One phenylalanine stands out at this site on the flagellar assembly factor FliW: it is the only residue there that sits in a helix. Around it, strands and loops present a mix of hydrophobic and charged side chains, most of the latter acidic.

The target is FliW: MWIETAVLGRIEIAPEQVYLFPKGLPGFEEELRFAILPVEDTGFCYLQSLANAELAFVLINPFSIVPEYEFRLSEEDQLELGIEDQVIVYSIVTLREPFKRSTLNLLAPIVLSPATGSGRQVVLHHNDYGARHPLAAAGEGA

The starting binder is a 112-residue nanobody: EVQLVESGGGLVQAGGSLRLSCVASGITDGLNFMAWYRQPPGNERDWVATILLDRTKYADSVKGRFTVSRDNAKNTLYLQMNSLEPEDTATYYCWDSIRRIWGQGTLVTVSS

Predicted structure:
């Protein structure tokens, strides 16, 4: 299928790259359909709105930064996502200069269900994860 | 406030070269997710090239002729345009995907 993006222009994607977000994202509740667009060999991807070519978020695999990252989905989240199999987890990146000072939001991951084509940003509770976790080791930032 | 200002446009003969610059003021996180667009007279804006961290991507119509690069110390994005053709005539814009802002554009006219 073809989609419009401000970053890459008009591109062809596989339908399996599209996820329905029934409640959108916080601050973007009317944005219901997003595509996952990998940035090859970087470990990053875009979460690209299908309705707004200019709206995209930078995502990273949080397990590549925090290998012990873990959380439980509530029963409500599991039902809304229609989870029957494995999920895919991403964290939204806030960019900084130099780029290694950028942060990822471990408190509110993006959770995707490939089996149902659904996604949700989930706010975690009762944990120590922060919304601005450094991408690089925090030795100089501490 | 963040602004993008393009420059380097002008009149050039077919087969010629130009280098466009996009100076980003107020940006402190680097030019890691940027694109170039162009708008031919009377037409819609077309994607030209993108820089994503250390990766670059190009529209088929400019591949091999155009090169995107950046200098983060100067907060400047570049578009080197070689082997220009009359079909490359357009207003060229830079786009910051993080802040979702456009520059004002710079006009390139390629004469035959």
């Amino acid at each position: 299928m073809w989609i419009e993006t401000a970053v890459l222009g008009r591109i062809e994607i596989a339908p399996e790259q599209v996820y329905l977000f029934p409640k959108g994202l916080p601050g973007f509740e009317e944005e219901l359909r997003f595509a996952i667009l990998p940035v090859e060999d970087t470990g990053f991807c875009y979460l690209q709105s299908l309705a707004n070519a200019e709206l995209a978020f930078v995502l990273i695999n949080p397990f590549s930064i925090v290998p012990e990252y873990e959380f439980r989905l509530s029963e409500e989240d599991q039902l809304e996502l229609g989870i029957e199999d494995q999920v895919i987890v991403y964290s939204i990146v806030t960019l900084r200069e130099p780029f290694k000072r950028s942060t990822l939001n471990l408190l509110a991951p993006i959770v995707l269900s490939p089996a149902t084509g659904s996604g949700r940003q989930v706010v975690l509770h009762h944990n120590d994860y922060g919304a601005r976790h450094p991408l690089a080791a925090a030795g100089e930032g501490a | 406030e963040v602004q993008l200002v393009e420059s380097g446009g002008g009149l050039v003969q077919a087969g010629g070269s130009l280098r466009l610059s996009c100076v980003a003021s107020g940006i402190t996180d680097g030019l890691n997710f940027m694109a170039w667009y162009r708008q031919p007279p009377g037409n819609e804006r077309d994607w030209v090239a993108t820089i994503l961290l250390d990766r670059t991507k190009y529209a088929d119509s400019v591949k091999g002729r155009f090169t995107v690069s950046r200098d983060n110390a100067k907060n400047t994005l570049y578009l080197q345009m070689n082997s220009l053709e009359p079909e490359d005539t357009a207003t060229y814009y830079c786009w910051d995907s993080i802040r979702r802002i456009w520059g004002q554009g710079t006009l390139v006219t390629v004469s035959s």

The phenylalanine is target F99, with both chains numbered sequentially rather than by an antibody scheme. Every structure and binding outcome here comes from prediction, and none has been measured. Each mutant is built on, and compared with, the working design, meaning the best sequence so far. At first this is the starting nanobody, which has no reliably predicted position on FliW.

## Mutant 1: F33Y/T50V/S97Y

F33Y/T50V/S97Y, with one mutation in each of the binder's CDR loops, is a predicted loss. It adds a hydroxyl in CDR1, removes one in CDR2 and puts a large ring in place of a small serine in CDR3. Neither sequence is placed reliably on FliW, so contacts cannot explain the result.

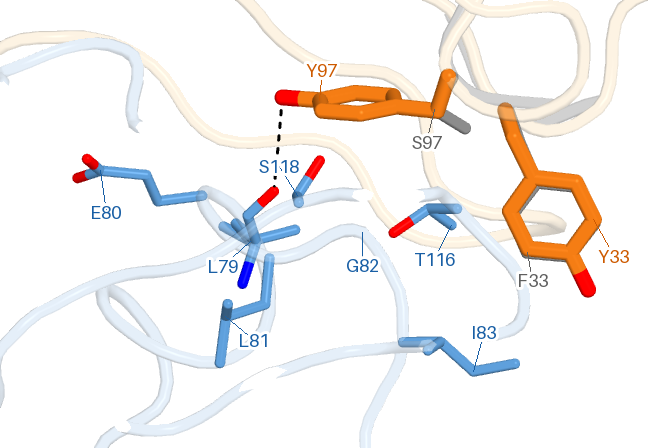
S97Y and F33Y are shown near target L79, E80 and I83, with the old binder laid onto the new pose, old side chains gray, new ones orange and target residues blue. Dashes in these pictures mark polar contacts in a single prediction; the text goes by what most predictions agree on, which may be fewer bonds.

## Mutant 2: D29E/I98N

With D29E/I98N, predicted affinity decreases. The acidic side chain in CDR1 grows by one methylene, while a hydrophobic isoleucine in CDR3 becomes a polar amide. The binding mode stays uncertain, and this pair alone cannot show which mutation is costly.

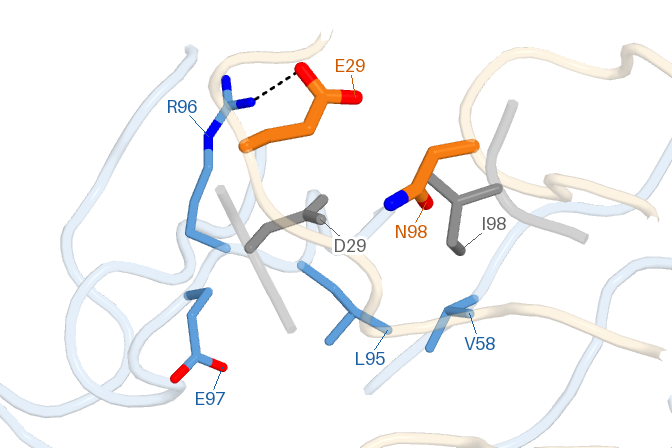
D29E and I98N appear with target V58, L95, R96 and E97.

## Mutant 3: R55G/R100K

R55G/R100K is expected to be a weaker binder. CDR2 loses a positive charge and gains backbone freedom, while CDR3 keeps its charge on a smaller head group. There is no dependable complex in which to trace either effect.

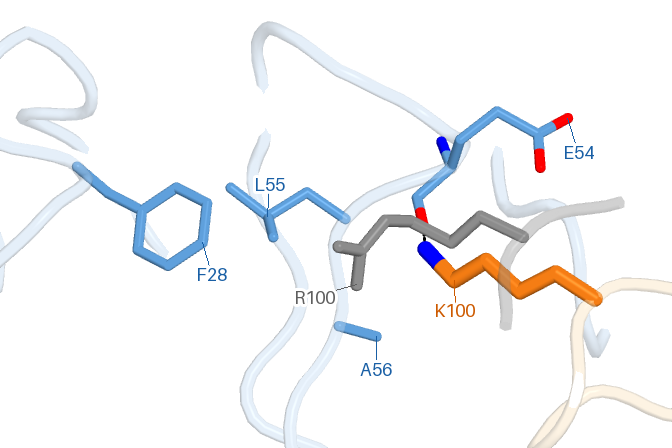
R100K is drawn beside target F28, E54, L55 and A56.

## Mutant 4: I98N

I98N on its own gives a predicted loss. Trading this CDR3 isoleucine for asparagine is therefore enough to set the starting sequence back, and D29E need not be to blame in mutant 2. Lost hydrophobic surface is a possible cause, though no trustworthy contacts support it.

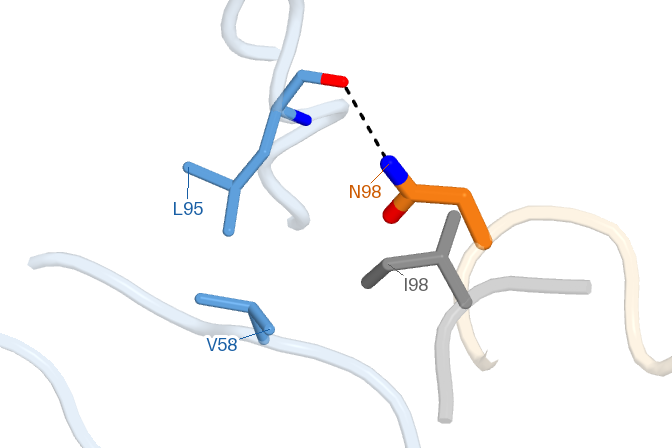
I98N is shown with target V58 and L95.

## Mutant 5: R55Y/I98W/R100A

Predicted affinity decreases with R55Y/I98W/R100A. Two positive charges go, and both CDR2 and CDR3 acquire an aromatic ring. Such rings often anchor interfaces, but this combination leaves the nanobody without a well-defined place on the target.

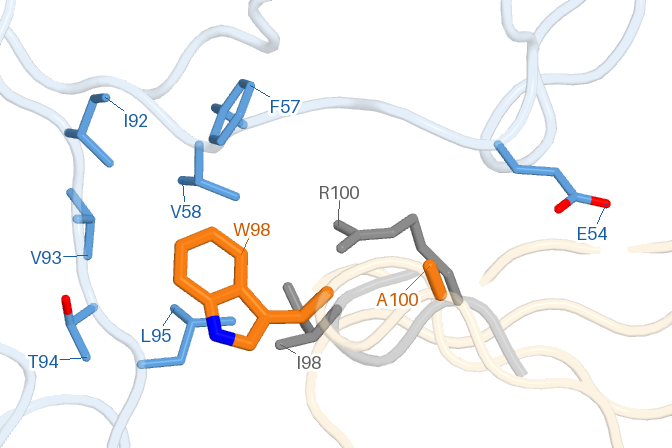
I98W and R100A appear among target E54, F57, V58 and L95.

## Mutant 6: L52Q/R100G

L52Q/R100G comes out as a predicted loss. A CDR2 leucine turns polar, and a CDR3 arginine loses its whole side chain. With the placement unresolved before and after, the cost cannot be assigned to either mutation.

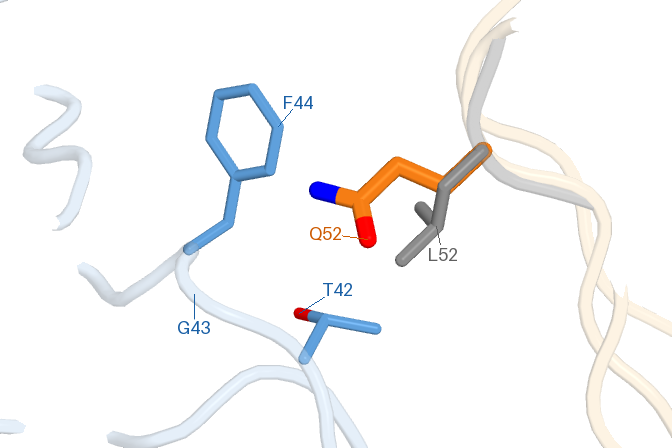
L52Q is shown near target T42, G43 and F44, with the old binder laid onto the new pose.

## Mutant 7: F33Y/R100Y

The F33Y/R100Y mutant is expected to bind more weakly. Tyrosine adds a hydroxyl to the CDR1 ring and replaces a charge in CDR3, and the complex remains uncertain. Both mutants containing F33Y carry other mutations, so the hydroxyl's own effect is unknown.

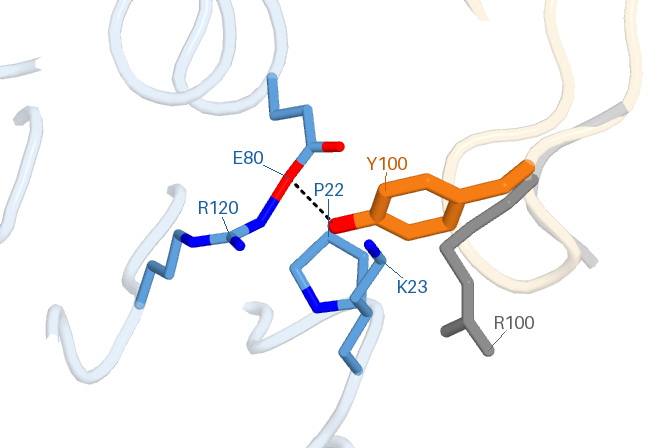
R100Y is drawn near target P22, K23, E80 and R120, with the old binder overlaid on the new pose.

## Mutant 8: D29F/W95N

For D29F/W95N, predicted affinity falls. CDR1 exchanges an acid for a hydrophobic ring, while CDR3 gives up a broad indole for a small amide. The model is too unsure of the binding mode to suggest why this is unfavorable.

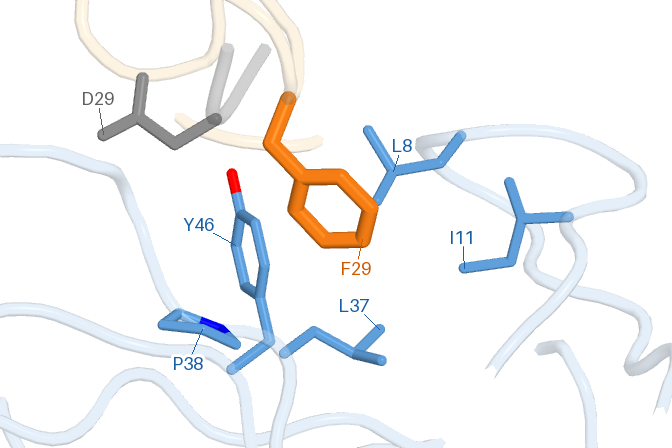
D29F appears near target L8, I11, L37 and Y46, with the old binder laid onto the new pose.

## Mutant 9: D29L/L52H

D29L/L52H brings a predicted loss. It makes CDR1 more hydrophobic and CDR2 more polar, without yielding interpretable contacts. The starting sequence remains the working design.

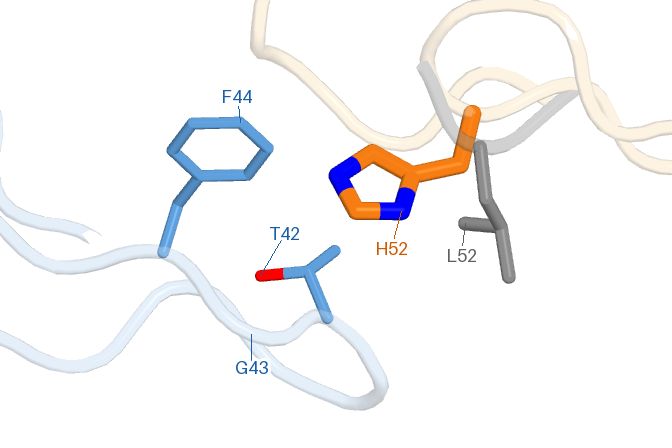
L52H is shown beside target T42, G43 and F44, with the old binder overlaid on the new pose.

## Mutant 10: G30L/R55K

G30L/R55K brings a predicted gain and becomes the working design. The nanobody, previously without a clear position, now has a defined one. In CDR1, binder L30 rests against target L95, R96 and F99, offering a hydrophobic side chain where glycine has none. In CDR2, binder K55 forms a salt bridge with target D41.

Both contacts make chemical sense, but the mutations arrive together and neither can take the credit. Arginine can also pair with aspartate, so charge alone would not explain a preference for lysine.

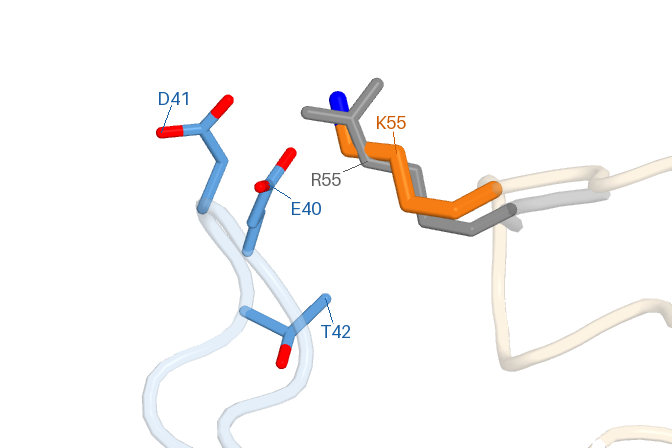
R55K is drawn with target E40, D41 and T42.

## Mutant 11: S97D

With S97D, the modelled interface deteriorates sharply. In the working design, S97 of CDR3 sits against target V7 and hydrogen-bonds to target Y46, whereas the mutant can no longer be placed reliably. Aspartate is larger and charged, and the likely problem is the cost of stripping water from a carboxylate next to a valine and an aromatic ring.

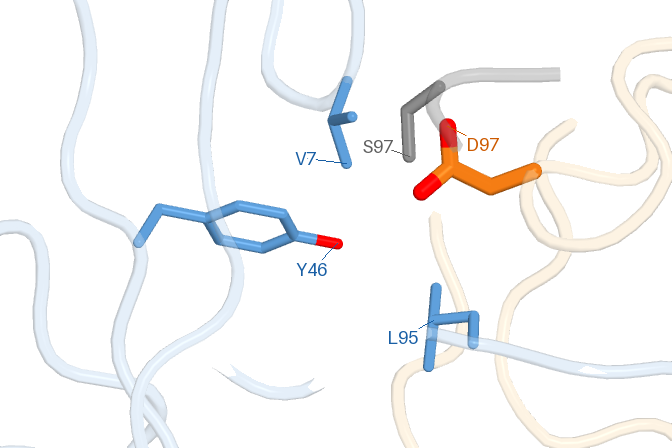
S97D appears with target V7, Y46 and L95.

## Mutant 12: D29E/L30M/N32Y

With D29E/L30M/N32Y, all in CDR1, the modelled interface improves, and the three mutations are carried forward. Where binder D29 only grazes target E97, the longer E29 lies against target R96 and E97. Binder N32 has marginal contact with target F99, and Y32 packs properly against it. Position 30 moves the other way: L30 meets target L95, R96 and F99, but M30 merely brushes F99.

The job of covering target F99 thus seems to pass from binder position 30 to 32, where one aromatic ring can meet another. This is a plausible source of the gain, although no mutation is isolated here.

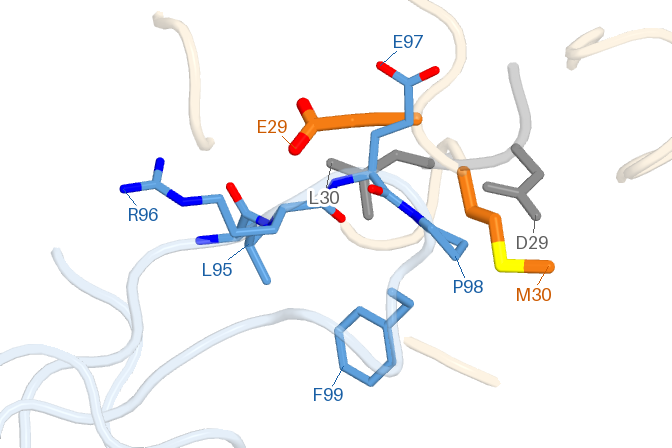
L30M and D29E are shown with target L95, R96, E97, P98 and F99.

## Mutant 13: F33W/W95Y

F33W/W95Y is expected to be a much weaker binder. In the working design, F33 of CDR1 nestles among target Y46, V58 and L95, and W95 of CDR3 lies against target A6 and E54. The mutant loses its defined binding mode. Tryptophan may be too bulky for the hydrophobic cluster around position 33, tyrosine may cover too little at position 95, or both may be true.

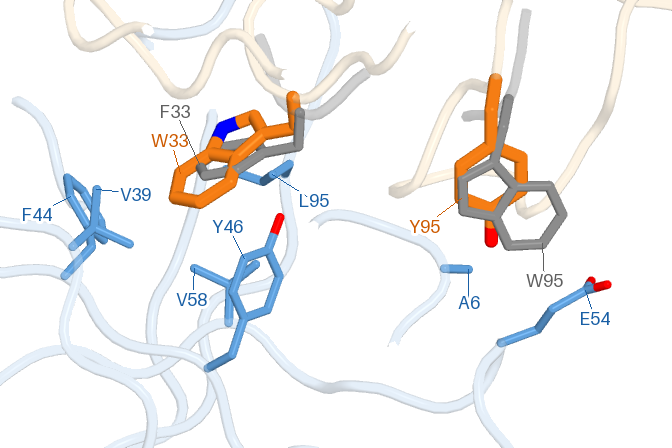
F33W and W95Y appear among target A6, Y46, E54, V58 and L95.

## Mutant 14: I98N

I98N, now made in the current working design, leaves predicted affinity essentially unchanged and is not kept. Isoleucine and asparagine both lean on target L95, which suggests that this CDR3 contact does not demand a strictly hydrophobic residue. The same mutation is a predicted loss in the starting sequence, so its effect depends on the rest of the binder.

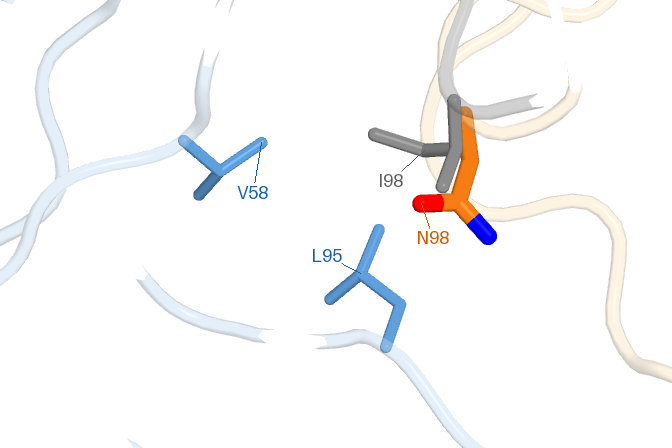
I98N is drawn beside target V58 and L95.

## Mutant 15: K55P

K55P causes a large predicted loss. The CDR2 lysine pairs with target D41 and rests on target T42, while the proline mutant has no dependable placement. Proline removes the charge and the reach needed for that salt bridge, and it also restricts the backbone. The loss could reflect the missing ion pair, a distorted loop or both.

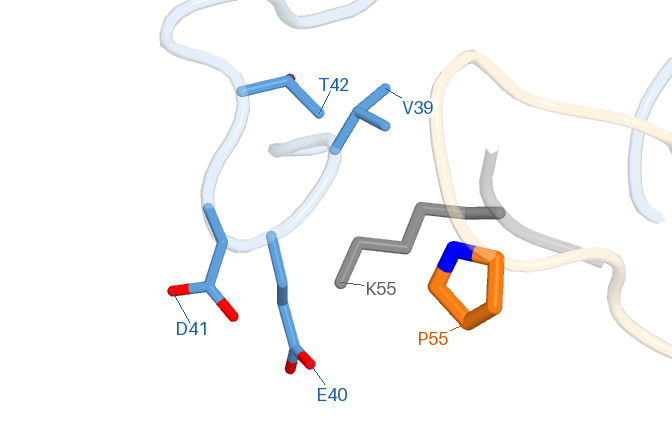
K55P is shown near target V39, E40, D41 and T42, with the mutant laid onto the earlier design's pose.

## Mutant 16: L52K

Predicted affinity decreases steeply with L52K. Binder L52 in CDR2 fits against target V39 and Y46, and with lysine there the complex becomes uncertain. A charged amine probably suits this hydrophobic spot poorly, even with acidic target residues close by in sequence. The earlier mutants containing L52Q and L52H agree with that reading, though both carry a second mutation and lack a clear pose.

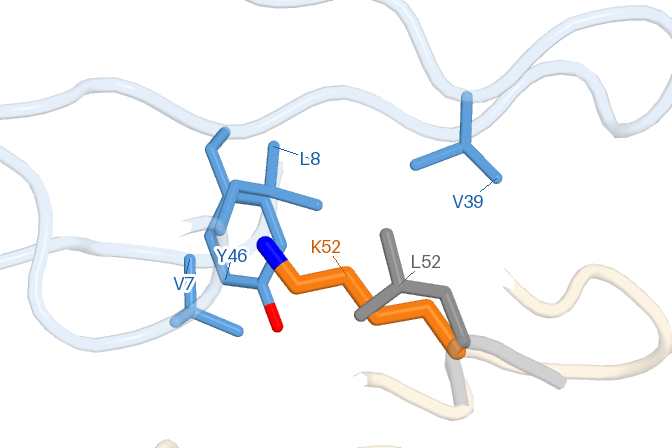
L52K appears near target V7, L8, V39 and Y46, with the mutant overlaid on the earlier design's pose.

## Mutant 17: S97R

S97R is expected to be a far weaker binder. The serine's contact with target V7 and its hydrogen bond to target Y46 give way to an unresolved binding mode. Since both an acid and a base fare badly at this CDR3 position, the sign of the charge is unlikely to be the issue. The position seems to need a small, neutral side chain, which also fits the loss of the triple mutant containing S97Y.

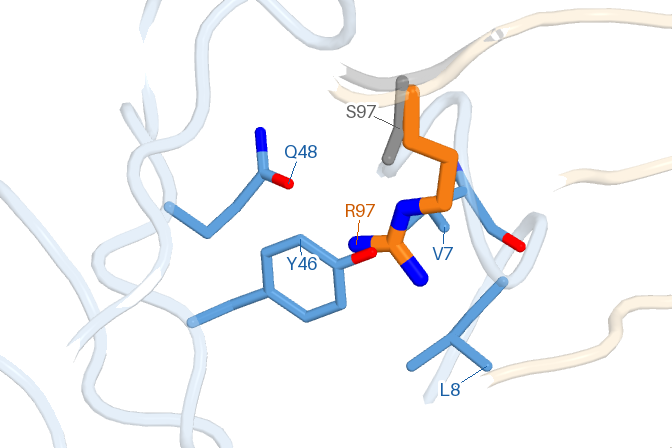
S97R is drawn near target V7, L8, Y46 and Q48, with the mutant laid onto the earlier design's pose.

## Mutant 18: M30G

M30G produces a large predicted gain and is kept. Binder M30 only brushes target F99, and G30 makes similarly faint contact with target E97. The notable difference lies elsewhere in CDR1, where Y32 now also packs against target L95.

Removing a little-used side chain may give the tyrosine room, or glycine's flexibility may let the loop settle more closely. Glycine is also the starting residue, so it is not sufficient by itself, and leucine here is part of an earlier gain. The best choice at position 30 probably depends on its neighbors, with bulk becoming unhelpful once Y32 is present.

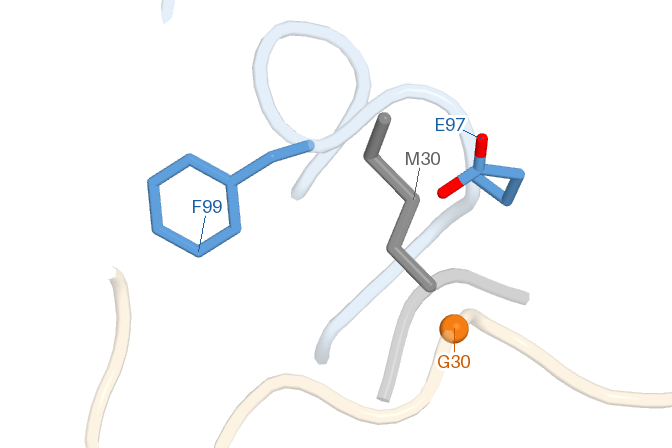
M30G is shown with target E97 and F99.

## The resulting design

The best design overall is mutant 18: EVQLVESGGGLVQAGGSLRLSCVASGITEGLYFMAWYRQPPGNERDWVATILLDKTKYADSVKGRFTVSRDNAKNTLYLQMNSLEPEDTATYYCWDSIRRIWGQGTLVTVSS

It differs from the start by D29E/N32Y/R55K, is expected to be a much stronger binder, and has a confidently predicted interface.

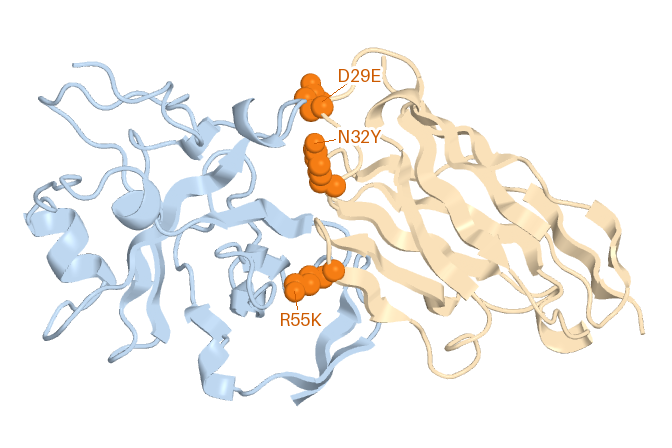
The whole final complex is shown with FliW pale blue, the nanobody pale orange and the side chains that differ from the start as orange spheres.

## What FliW wants from a binder

Around the target's L95 to F99 segment, the predictions favor a CDR1 that combines glutamate at 29, glycine at 30 and tyrosine at 32. Binder E29 lies against target L95 and R96. Binder Y32 uses both its ring and its polar character, packing with target L95 and F99 and hydrogen-bonding to target E97 and the F99 backbone. Of these three choices, only the glycine is tested alone.

Around target Y46, the models favor hydrophobic residues beside one small polar one. Binder F33 meets target Y46, V58 and L95, binder L52 meets target V39 and Y46, and binder S97 supplies a hydrogen bond to Y46. At the acidic loop, they favor a lysine at binder position 55 that can reach target D41.

Other contacts complete the modelled interface, although no single mutation tests them. Binder L53 covers target T42, F44 and F99. Binder A35 and T50, with framework residues Y37 and W47, hold the target's T5 to G9 stretch through packing and hydrogen bonds to its backbone. Binder W95, R100 and framework W102 gather around target E54, and R100 also reaches target F28 and L55.

The predictions argue against charge at binder position 97, lysine at 52, proline at 55, methionine at 30 alongside Y32, and the paired ring swap F33W/W95Y. Position 98 appears more forgiving, accepting asparagine once the interface is established. Overall, they favor keeping the contacts around target Y46 snug and uncharged, pairing a positive charge with target D41, and leaving the CDR1 tyrosine room to meet target L95 and F99.